Nanobody design against a Bacteroidota metal-sulfur cluster biosynthetic enzyme

The target is a metal-sulfur cluster biosynthetic enzyme from Bacteroidota, possibly a single domain of it.

Target sequence: MDPILKEQIEDTIASVMHPAIDLSLTTLGMVKKVVITDDTVEVIFAFPFANIPIANQLIDSVRIPVTNLGAKFSYEVVIMTEEERQRFLQLEASAWKGNQG

The site combines target loops (V16 to A20, F49, I52 to I54, W96 to N99) with helical residues (Q57, L58, S61, I64, F88, E92). Much of it is nonpolar, interspersed with polar side chains and backbone groups available for hydrogen bonding. The binder is a nanobody that reaches it with all three CDR loops.

Starting sequence: DVQLVESGGGLVQPGGSLRLSCAASGDIFTIVGMGWYRQAPGKQRELVATITSYGSTKYADSVKGRFTISRDNAKNTVYLQMNSLRPEDTAVYYCNARRLIRASGSYDYWGQGTLVTVSS

Backbone model:
């Protein structure tokens, strides 16, 4: 992959924010791994629970800007370990955009 | 809580147009999606169109090409532009908002509905 395009893709993915938490998906650990090859971007997502209500929205928030840059997109979803989940919940509490509830 | 106020319904002739608006207020900062559903008499409420906070849209097959959902983030308002209206579009149209709650929960909020009647 063109090094300029690769850097642009990496920056784009790193900048994707959670819609309800004022932190990036990467900081939250929800984007766990990014592998860029010739023309393909593979993302491993990690979620704190099975069947979270906005799984597809989160995946699309990364997929759409990556494909708009011209790369092919593939993904896998894994469930966070208990340690990863507790860190996510701490970060969520610290940066929650809404009122408690 | 979240309050949703719909407007723009009314009586229109077949082939005409209407624009629905829905303004959200209250605990809006964790709203992740909004949309429109409709319910005709004797039928179940059905999805018409949705839009995410990222701008991704979905439409029911019956309205594709005729209806357009859009969002003004600064006003926390979604719109449904309804063109080429048909009598079968007659229904009460409900605004919906999905708000996330912590630990991956969610709650749906509904407006009171606005009536759209398509008749000669």
């Amino acid at each position: 992959m063109d090094p300029i395009l690769k850097e642009q893709i990496e920056d784009t993915i790193a900048s994707v924010m959670h819609p309800a938490i004022d932190l990036s998906l990467t900081t939250l650990g929800m984007v766990k791994k990014v592998v860029i090859t010739d023309d393909t971007v593979e993302v491993i997502f990690a979620f704190p629970f099975a069947n979270i209500p906005i799984a597809n929205q989160l995946i699309d928030s990364v997929r759409i800007p990556v494909t708009n840059l011209g790369a092919k997109f593939s993904y896998e979803v894994v469930i966070m370990t208990e340690e990863e989940r507790q860190r996510f919940l701490q970060l969520e509490a610290s940066a929650w955009k809404g009122n408690q509830g | 809580d979240v309050q949703l106020v719909e407007s723009g319904g009314g009586l229109v002739q077949p082939g005409g147009s209407l624009r629905l608006s829905c303004a959200a207020s209250g605990d809006i900062f964790t709203i992740v999606g909004m949309g429109w559903y409709r319910q005709a008499p004797g039928k179940q409420r059905e999805l018409v169109a949705t839009i995410t906070s990222y701008g991704s849209t979905k439409y029911a097959d019956s309205v594709k090409g005729r209806f357009t959902i859009s969002r003004d983030n600064a006003k926390n308002t979604v719109y449904l532009q309804m063109n080429s209206l048909r009598p079968e579009d007659t229904a009460v149209y409900y605004c919906n908002a999905r708000r996330l709650i912590r630990a991956s929960g969610s709650y749906d909020y509904w407006g009171q509905g606005t009536l759209v009647t398509v008749s000669s």

Numbering runs sequentially along each chain, without an antibody scheme. All structures and binding outcomes here are computed, and none is measured. Each variant is made from, and compared with, the parent sequence, meaning the best design up to that point. Mutations are always in the binder.

Variant 1. F29->S + G105->L. In CDR1, F29 rests against target K97, while G105 in CDR3 only grazes target P53. The variant comes out ahead in the prediction and becomes the parent sequence. S29 keeps the contact and adds hydrogen bonds to the backbone of target K97 and G98, whereas L105 still only grazes. Binder A103 gains target F88, and binder R102 and S104 lose some packing. A small polar residue plausibly suits the exposed backbone, though neither mutation is tested alone.

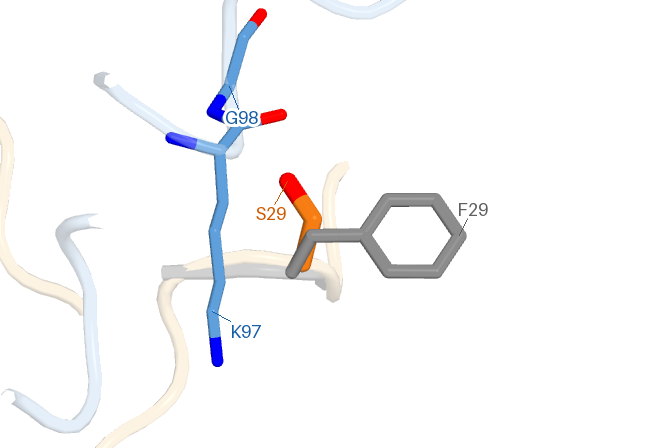
F29->S beside target K97 and G98, with the old side chain in gray, the new one in orange and target residues in blue. In every panel, a dashed line is a polar contact in that particular model; some don't hold up in repeat predictions, and the text doesn't count them.

Variant 2. S29->G + Y54->F + R98->Y. S29 bonds to the target backbone, and R98 in CDR3 brushes target P53. Y54 in CDR2 hydrogen-bonds to the backbone of target M17 and lies against target P19, Q57 and S61. The result is a large predicted loss. No reliable pose emerges, so the new contacts are unknown. Removing two hydrogen-bonding hydroxyls could be responsible, as could the new ring at 98.

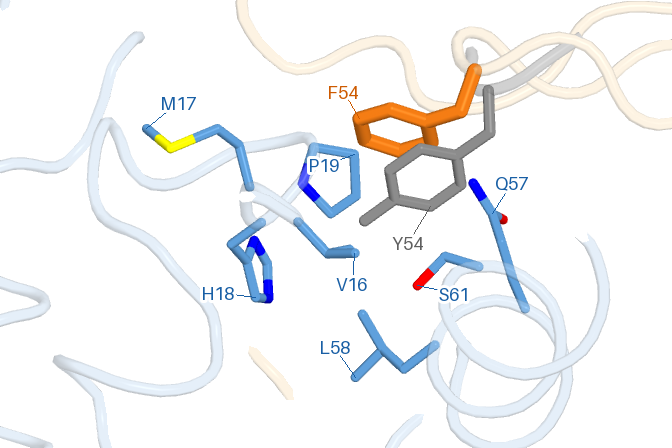
Y54->F, laid onto the parent's pose, with target V16 to P19, Q57, L58 and S61.

Variant 3. V32->I + T52->D + Y54->G. V32 in CDR1 touches target P19 and bonds through its backbone to target Q57. T52 in CDR2 also meets that glutamine, and Y54 spans target M17, P19, Q57 and S61. This combination underperforms badly in silico. I32 keeps its contacts and adds target I54, and D52 still meets target Q57, but G54 holds nothing steadily. Losing the tyrosine is the likeliest cause, although the new charge at 52 may contribute.

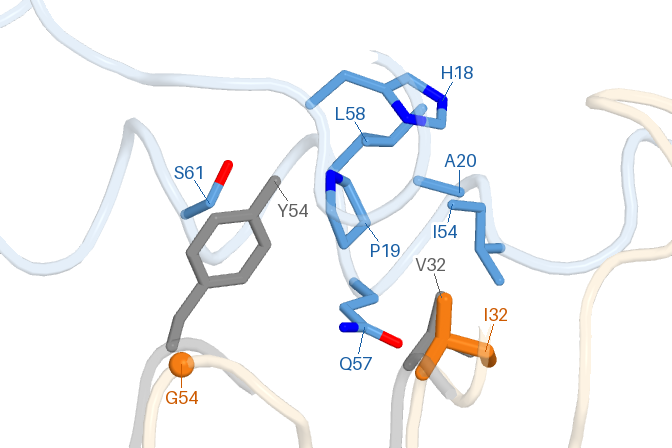
V32->I and Y54->G with target H18, P19, A20, I54, Q57, L58 and S61.

Variant 4. S29->N + S106->G. S29 bonds to the backbone of target K97 and G98, and S106 in CDR3 sits against target P53. The pair comes out far behind in the prediction. N29 touches target K97 without either hydrogen bond, and G106 hardly reaches the proline. Asparagine may be too long to reproduce serine's geometry, and glycine may loosen CDR3.

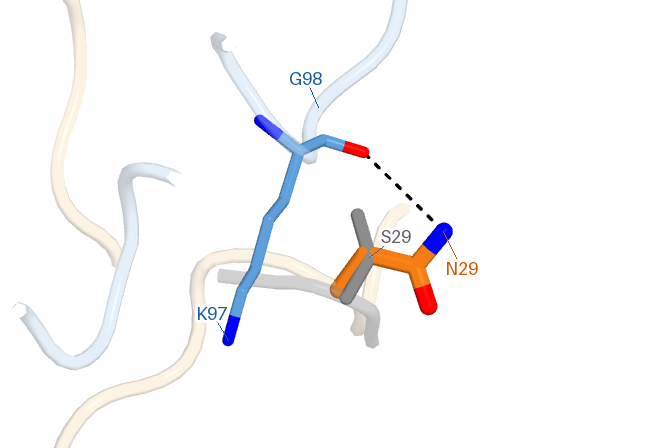
S29->N next to target K97 and G98.

Variant 5. A103->R. This CDR3 alanine contacts target F88, and its backbone hydrogen-bonds to target E92. The single mutation gives a large predicted loss, and the complex cannot be modelled with confidence. A long, charged side chain probably fits poorly where a methyl group meets an aromatic ring, even with a glutamate nearby.

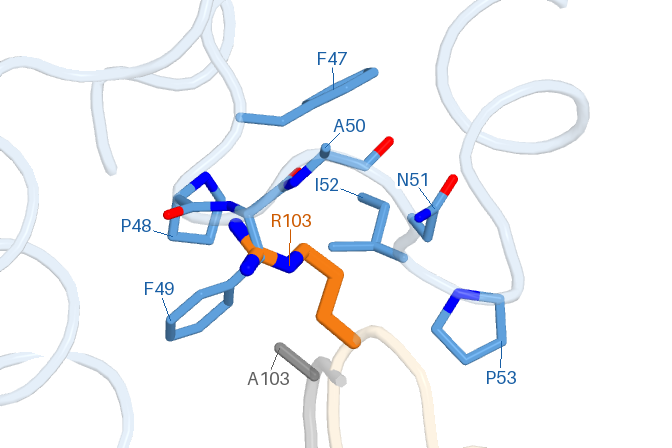
A103->R, laid onto the parent's pose, with target F47 to P53.

Variant 6. Y54->S + L100->R + R102->Y. Y54 makes its hydrogen bond and ring contacts around target P19. In CDR3, L100 nestles among target A20, P53, I54 and W96, while R102 skims target E92 and W96. In silico the variant underperforms by a wide margin and has no dependable pose. Stripping away the ring at 54 and putting a charge into a nonpolar patch are both plausible causes.

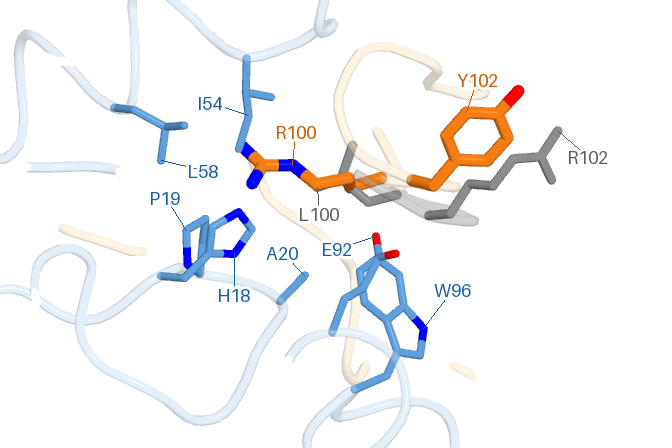
R102->Y and L100->R, laid onto the parent's pose, with target H18, P19, A20, I54, L58, E92 and W96.

Variant 7. Y107->L. This CDR3 tyrosine has no lasting contact with the target. The mutation brings a predicted gain and is carried forward. L107 makes no steady contact either, but binder R98 now lies against target P53 and hydrogen-bonds to its backbone, while binder S29 loses its bond to target G98. The benefit seems indirect, perhaps through how CDR3 settles.

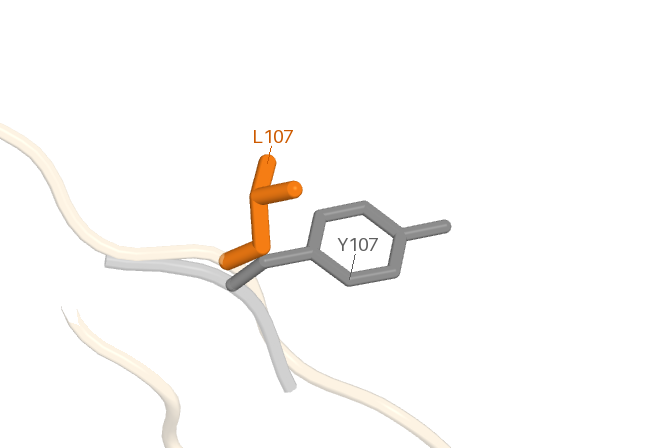
Y107->L, with no target residue near enough to draw.

Variant 8. S56->T + K58->N. In CDR2, S56 grazes target I64, and K58 has no stable target partner. The variant falls far behind in the prediction. The binder shifts position, with T56 lightly touching target D60 and I64 and N58 still free. These small contact changes do not explain so large an effect.

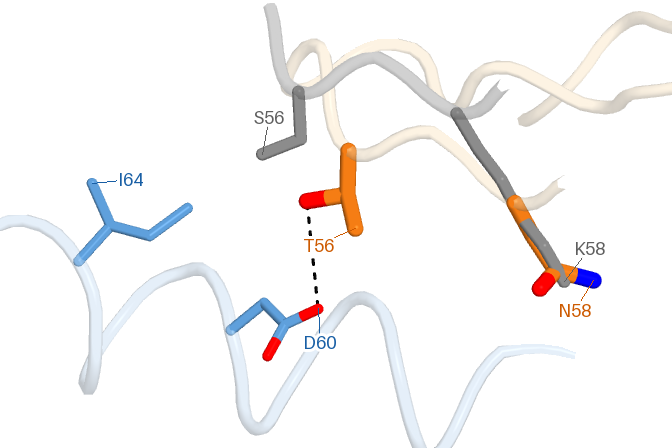
S56->T and K58->N with target D60 and I64.

Variant 9. S56->L + A103->F + S106->G. S56 grazes target I64, A103 meets target F88 and E92, and S106 leans on target P53. A large predicted loss follows. L56 presses on target D60 and I64, F103 trades target F88 for L89 while keeping its backbone bond, and G106 nearly loses contact. Binder Y54 moves off target Q57 and S61 toward M17 and H18, and binder S29 stops packing against target K97. The two bulkier residues may be displacing established contacts.

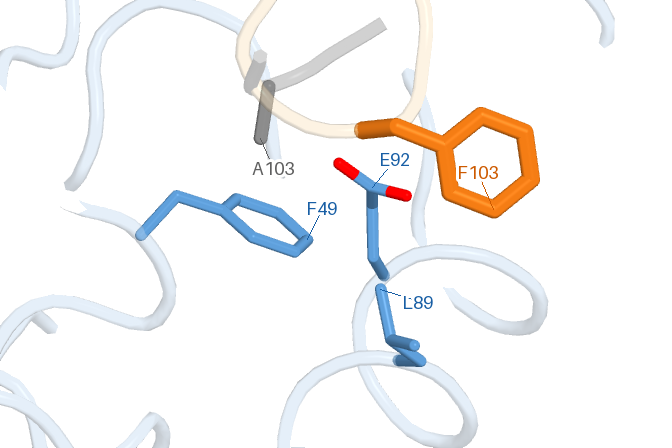
A103->F with target F49, L89 and E92, the parent binder laid onto the new pose.

Variant 10. S53->D + S56->G + A103->P. S53 in CDR2 hydrogen-bonds to target Q57, S56 brushes target I64, and A103 has its backbone bond to target E92 and its contact with F88. These mutations underperform heavily in silico. D53 gives up its bond and lies on target P19, and G56 loses contact. P103 touches target F88, E92 and W96, but lacks a backbone NH, and the bond disappears. Binder Y54 slides from target M17 and P19 toward D60 and I64. The lost hydrogen bonds probably outweigh the added packing.

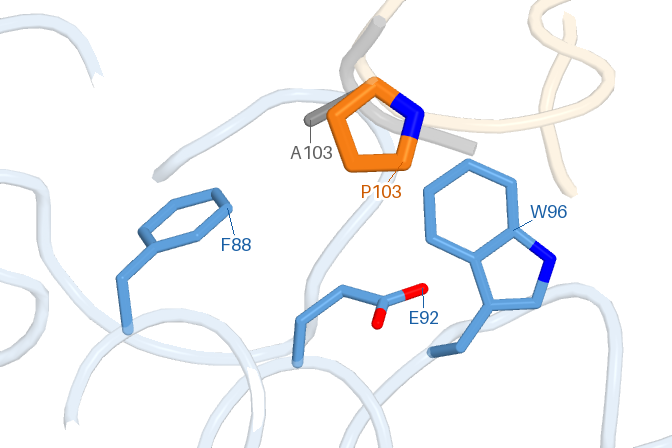
A103->P with target F88, E92 and W96.

Variant 11. G33->T + K58->N. Neither G33 in CDR1 nor K58 touches the target steadily. The prediction is essentially unchanged, and the parent sequence stays. T33 gains a hydrogen bond to target Q57 and N58 remains free, while binder R98 loses both its bond and its packing with target P53. These changes may cancel.

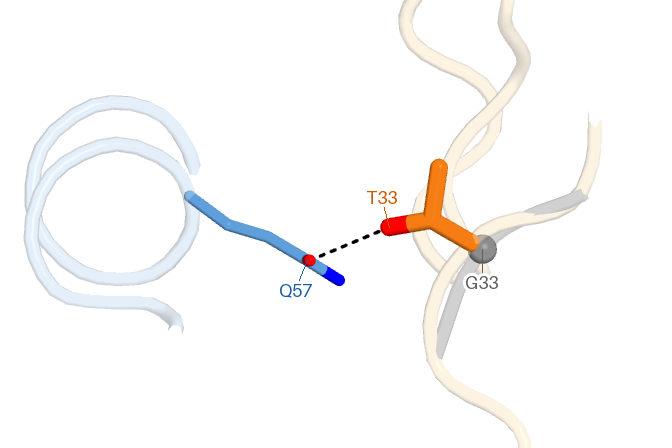
G33->T beside target Q57.

Variant 12. G33->T. The glycine, which has no steady target contact, is now replaced alone. The variant is level with the parent sequence in silico and is not kept. T33 again bonds to target Q57, and binder D27 bonds to target N99, but binder R98 no longer packs against target P53. Extra hydrogen bonds need not give a net benefit. Comparison with variant 11 also suggests that K58->N matters little in this setting.

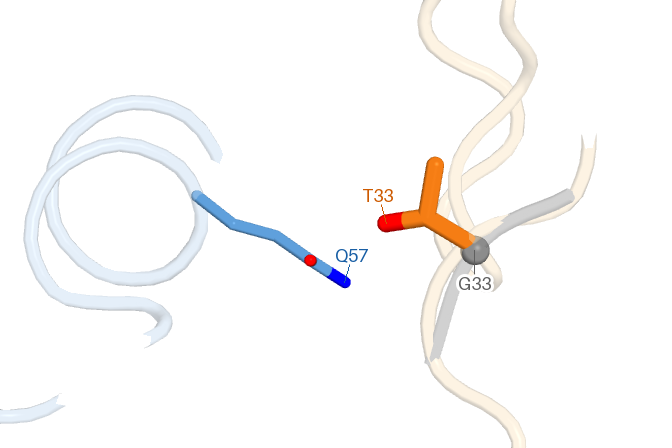
G33->T as a single mutation, with target Q57.

Variant 13. S56->F. The serine makes only glancing contact with target I64. The mutation comes out behind in the prediction. F56 spreads over target D60, S61 and I64, but binder R98 lets go of target P53. A ring on this partly polar helix face may cost more elsewhere than it adds locally.

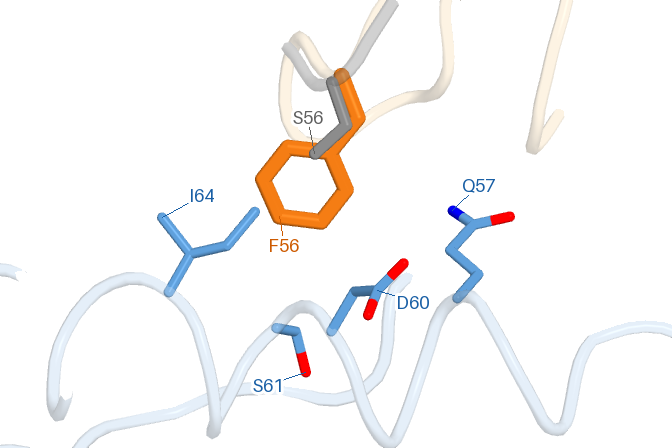
S56->F with target Q57, D60, S61 and I64.

Variant 14. T52->S. The threonine rests against target Q57. Removing just its methyl group produces a large predicted loss, with no trustworthy pose to inspect. The branched side chain may support the glutamine or the shape of CDR2 in a way serine cannot.

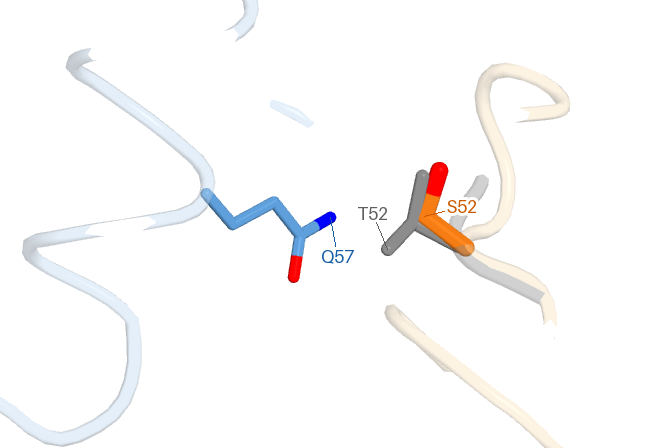
T52->S, laid onto the parent's pose, with target Q57.

Variant 15. T52->H + A103->H. T52 meets target Q57, and A103 meets target F88 and E92. The variant strongly underperforms in silico. H52 still touches the glutamine, and H103 keeps the backbone bond but loses target F88. The binder shifts, and its R98 and L100 both leave target P53. One or both rings are probably too large for the original fit.

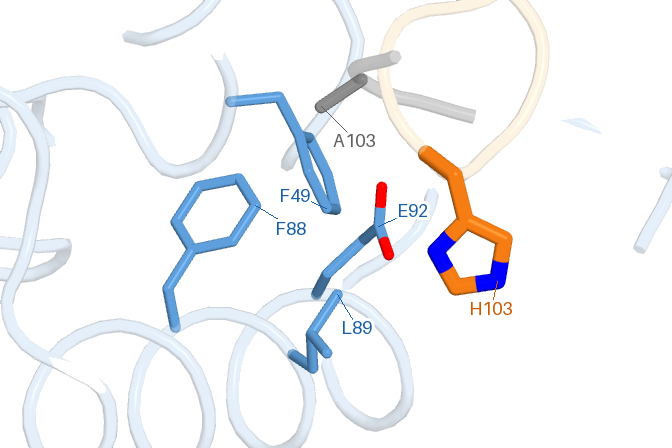
A103->H with target F49, F88, L89 and E92.

Variant 16. V32->W. In the parent sequence, V32 fits against target P19 and I54, with its backbone bonded to target Q57. The prediction puts this variant far behind. W32 contacts target P53, I54 and Q57 but loses P19 and the hydrogen bond, and binder R98 loses target P53. The indole seems too bulky to let the backbone sit as before.

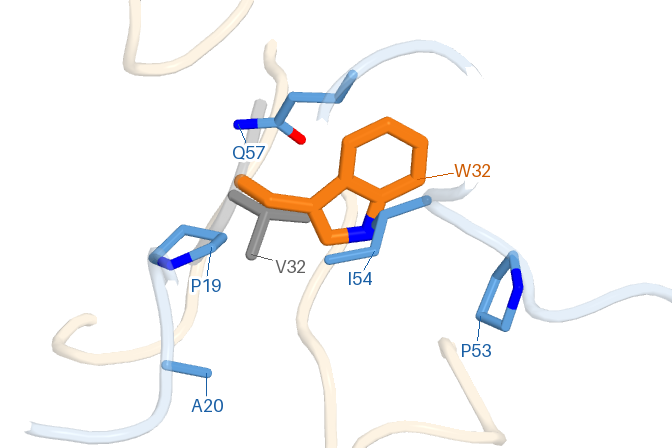
V32->W with target P19, A20, P53, I54 and Q57.

Variant 17. I28->V + A103->P. I28 in CDR1 has no steady target contact, while A103 touches target F88 and bonds to target E92. The outcome is a large predicted loss. V28 makes no steady contact either, and P103 again exchanges the hydrogen bond for wider packing. Binder V32 loses target I54, and binder L100 loses target P53. Proline is the likelier cause, as in part for variant 10, but it is never tested alone.

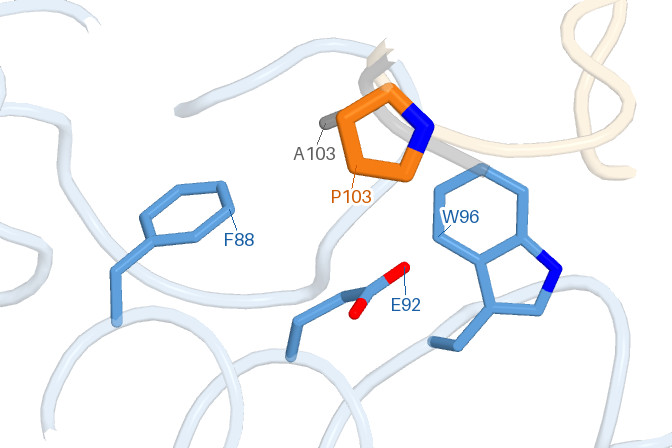
A103->P in this variant, with target F88, E92 and W96.

Variant 18. G33->T + S56->T + R98->L. G33 has no steady partner, S56 grazes target I64, and R98 lies against target P53 and bonds to its backbone. The variant outperforms the parent sequence in silico and replaces it. T33 bonds to target Q57, T56 settles onto target I64, and L98 gives up the proline and just brushes target I54. G33->T alone is neutral and S56->T is part of a predicted loss in variant 8, so context probably matters. Leucine may suit T33 better than arginine does, since binder R98 loses packing in both earlier variants with T33.

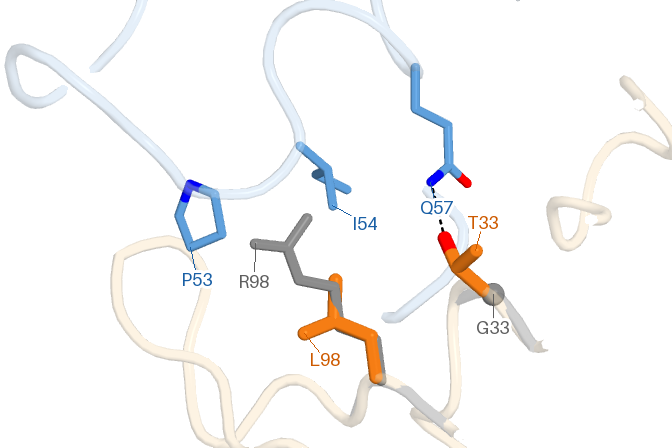
R98->L and G33->T with target P53, I54 and Q57.

Variant 18 is the best design overall. It carries F29->S + G33->T + S56->T + R98->L + G105->L + Y107->L, with a large predicted gain over the start and a confidently modelled interface.

Final sequence: DVQLVESGGGLVQPGGSLRLSCAASGDISTIVTMGWYRQAPGKQRELVATITSYGTTKYADSVKGRFTISRDNAKNTVYLQMNSLRPEDTAVYYCNALRLIRASLSLDYWGQGTLVTVSS

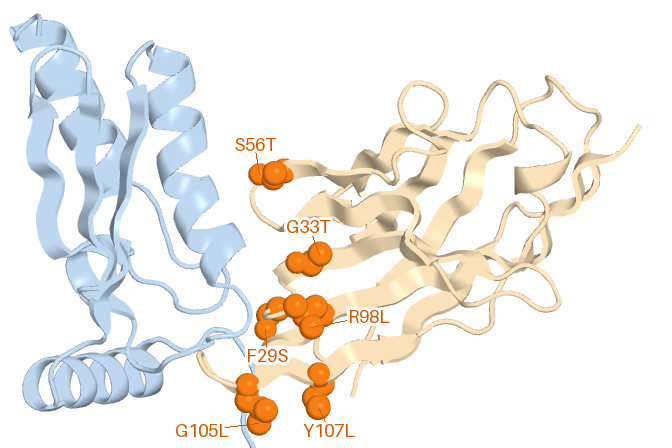
The whole final complex, with the target in pale blue, the binder in pale orange and side chains that differ from the start as orange spheres.

For this target, the predictions favor compact side chains around target Q57. The binder surrounds it with the V32 backbone, the hydroxyls of T33 and S53, and the branched T52, for which even serine is a poor substitute. They also favor tyrosine at binder 54, pairing ring packing with a bond to the target M17 backbone, though it is only ever changed alongside other residues.

The nonpolar patch of target A20, P53, I54 and W96 appears to suit an aliphatic residue such as binder L100, with V32 and T30 at its edges. Alanine is favored at binder 103, where it fits against target F88 and leaves the backbone free to bond to target E92. Serine suits binder 29 beside the target K97 backbone, and binder 106 against target P53, though both conclusions rest on combined mutations. Threonine at binder 56 can reach target I64 in a suitable context, and leucine at 107 helps without touching the target.

The predictions disfavor large rings at binder 32 and 56, bulk or proline at 103, and combinations that remove Y54 or put a charge at 100. Added contacts tend not to pay when they displace existing backbone hydrogen bonds.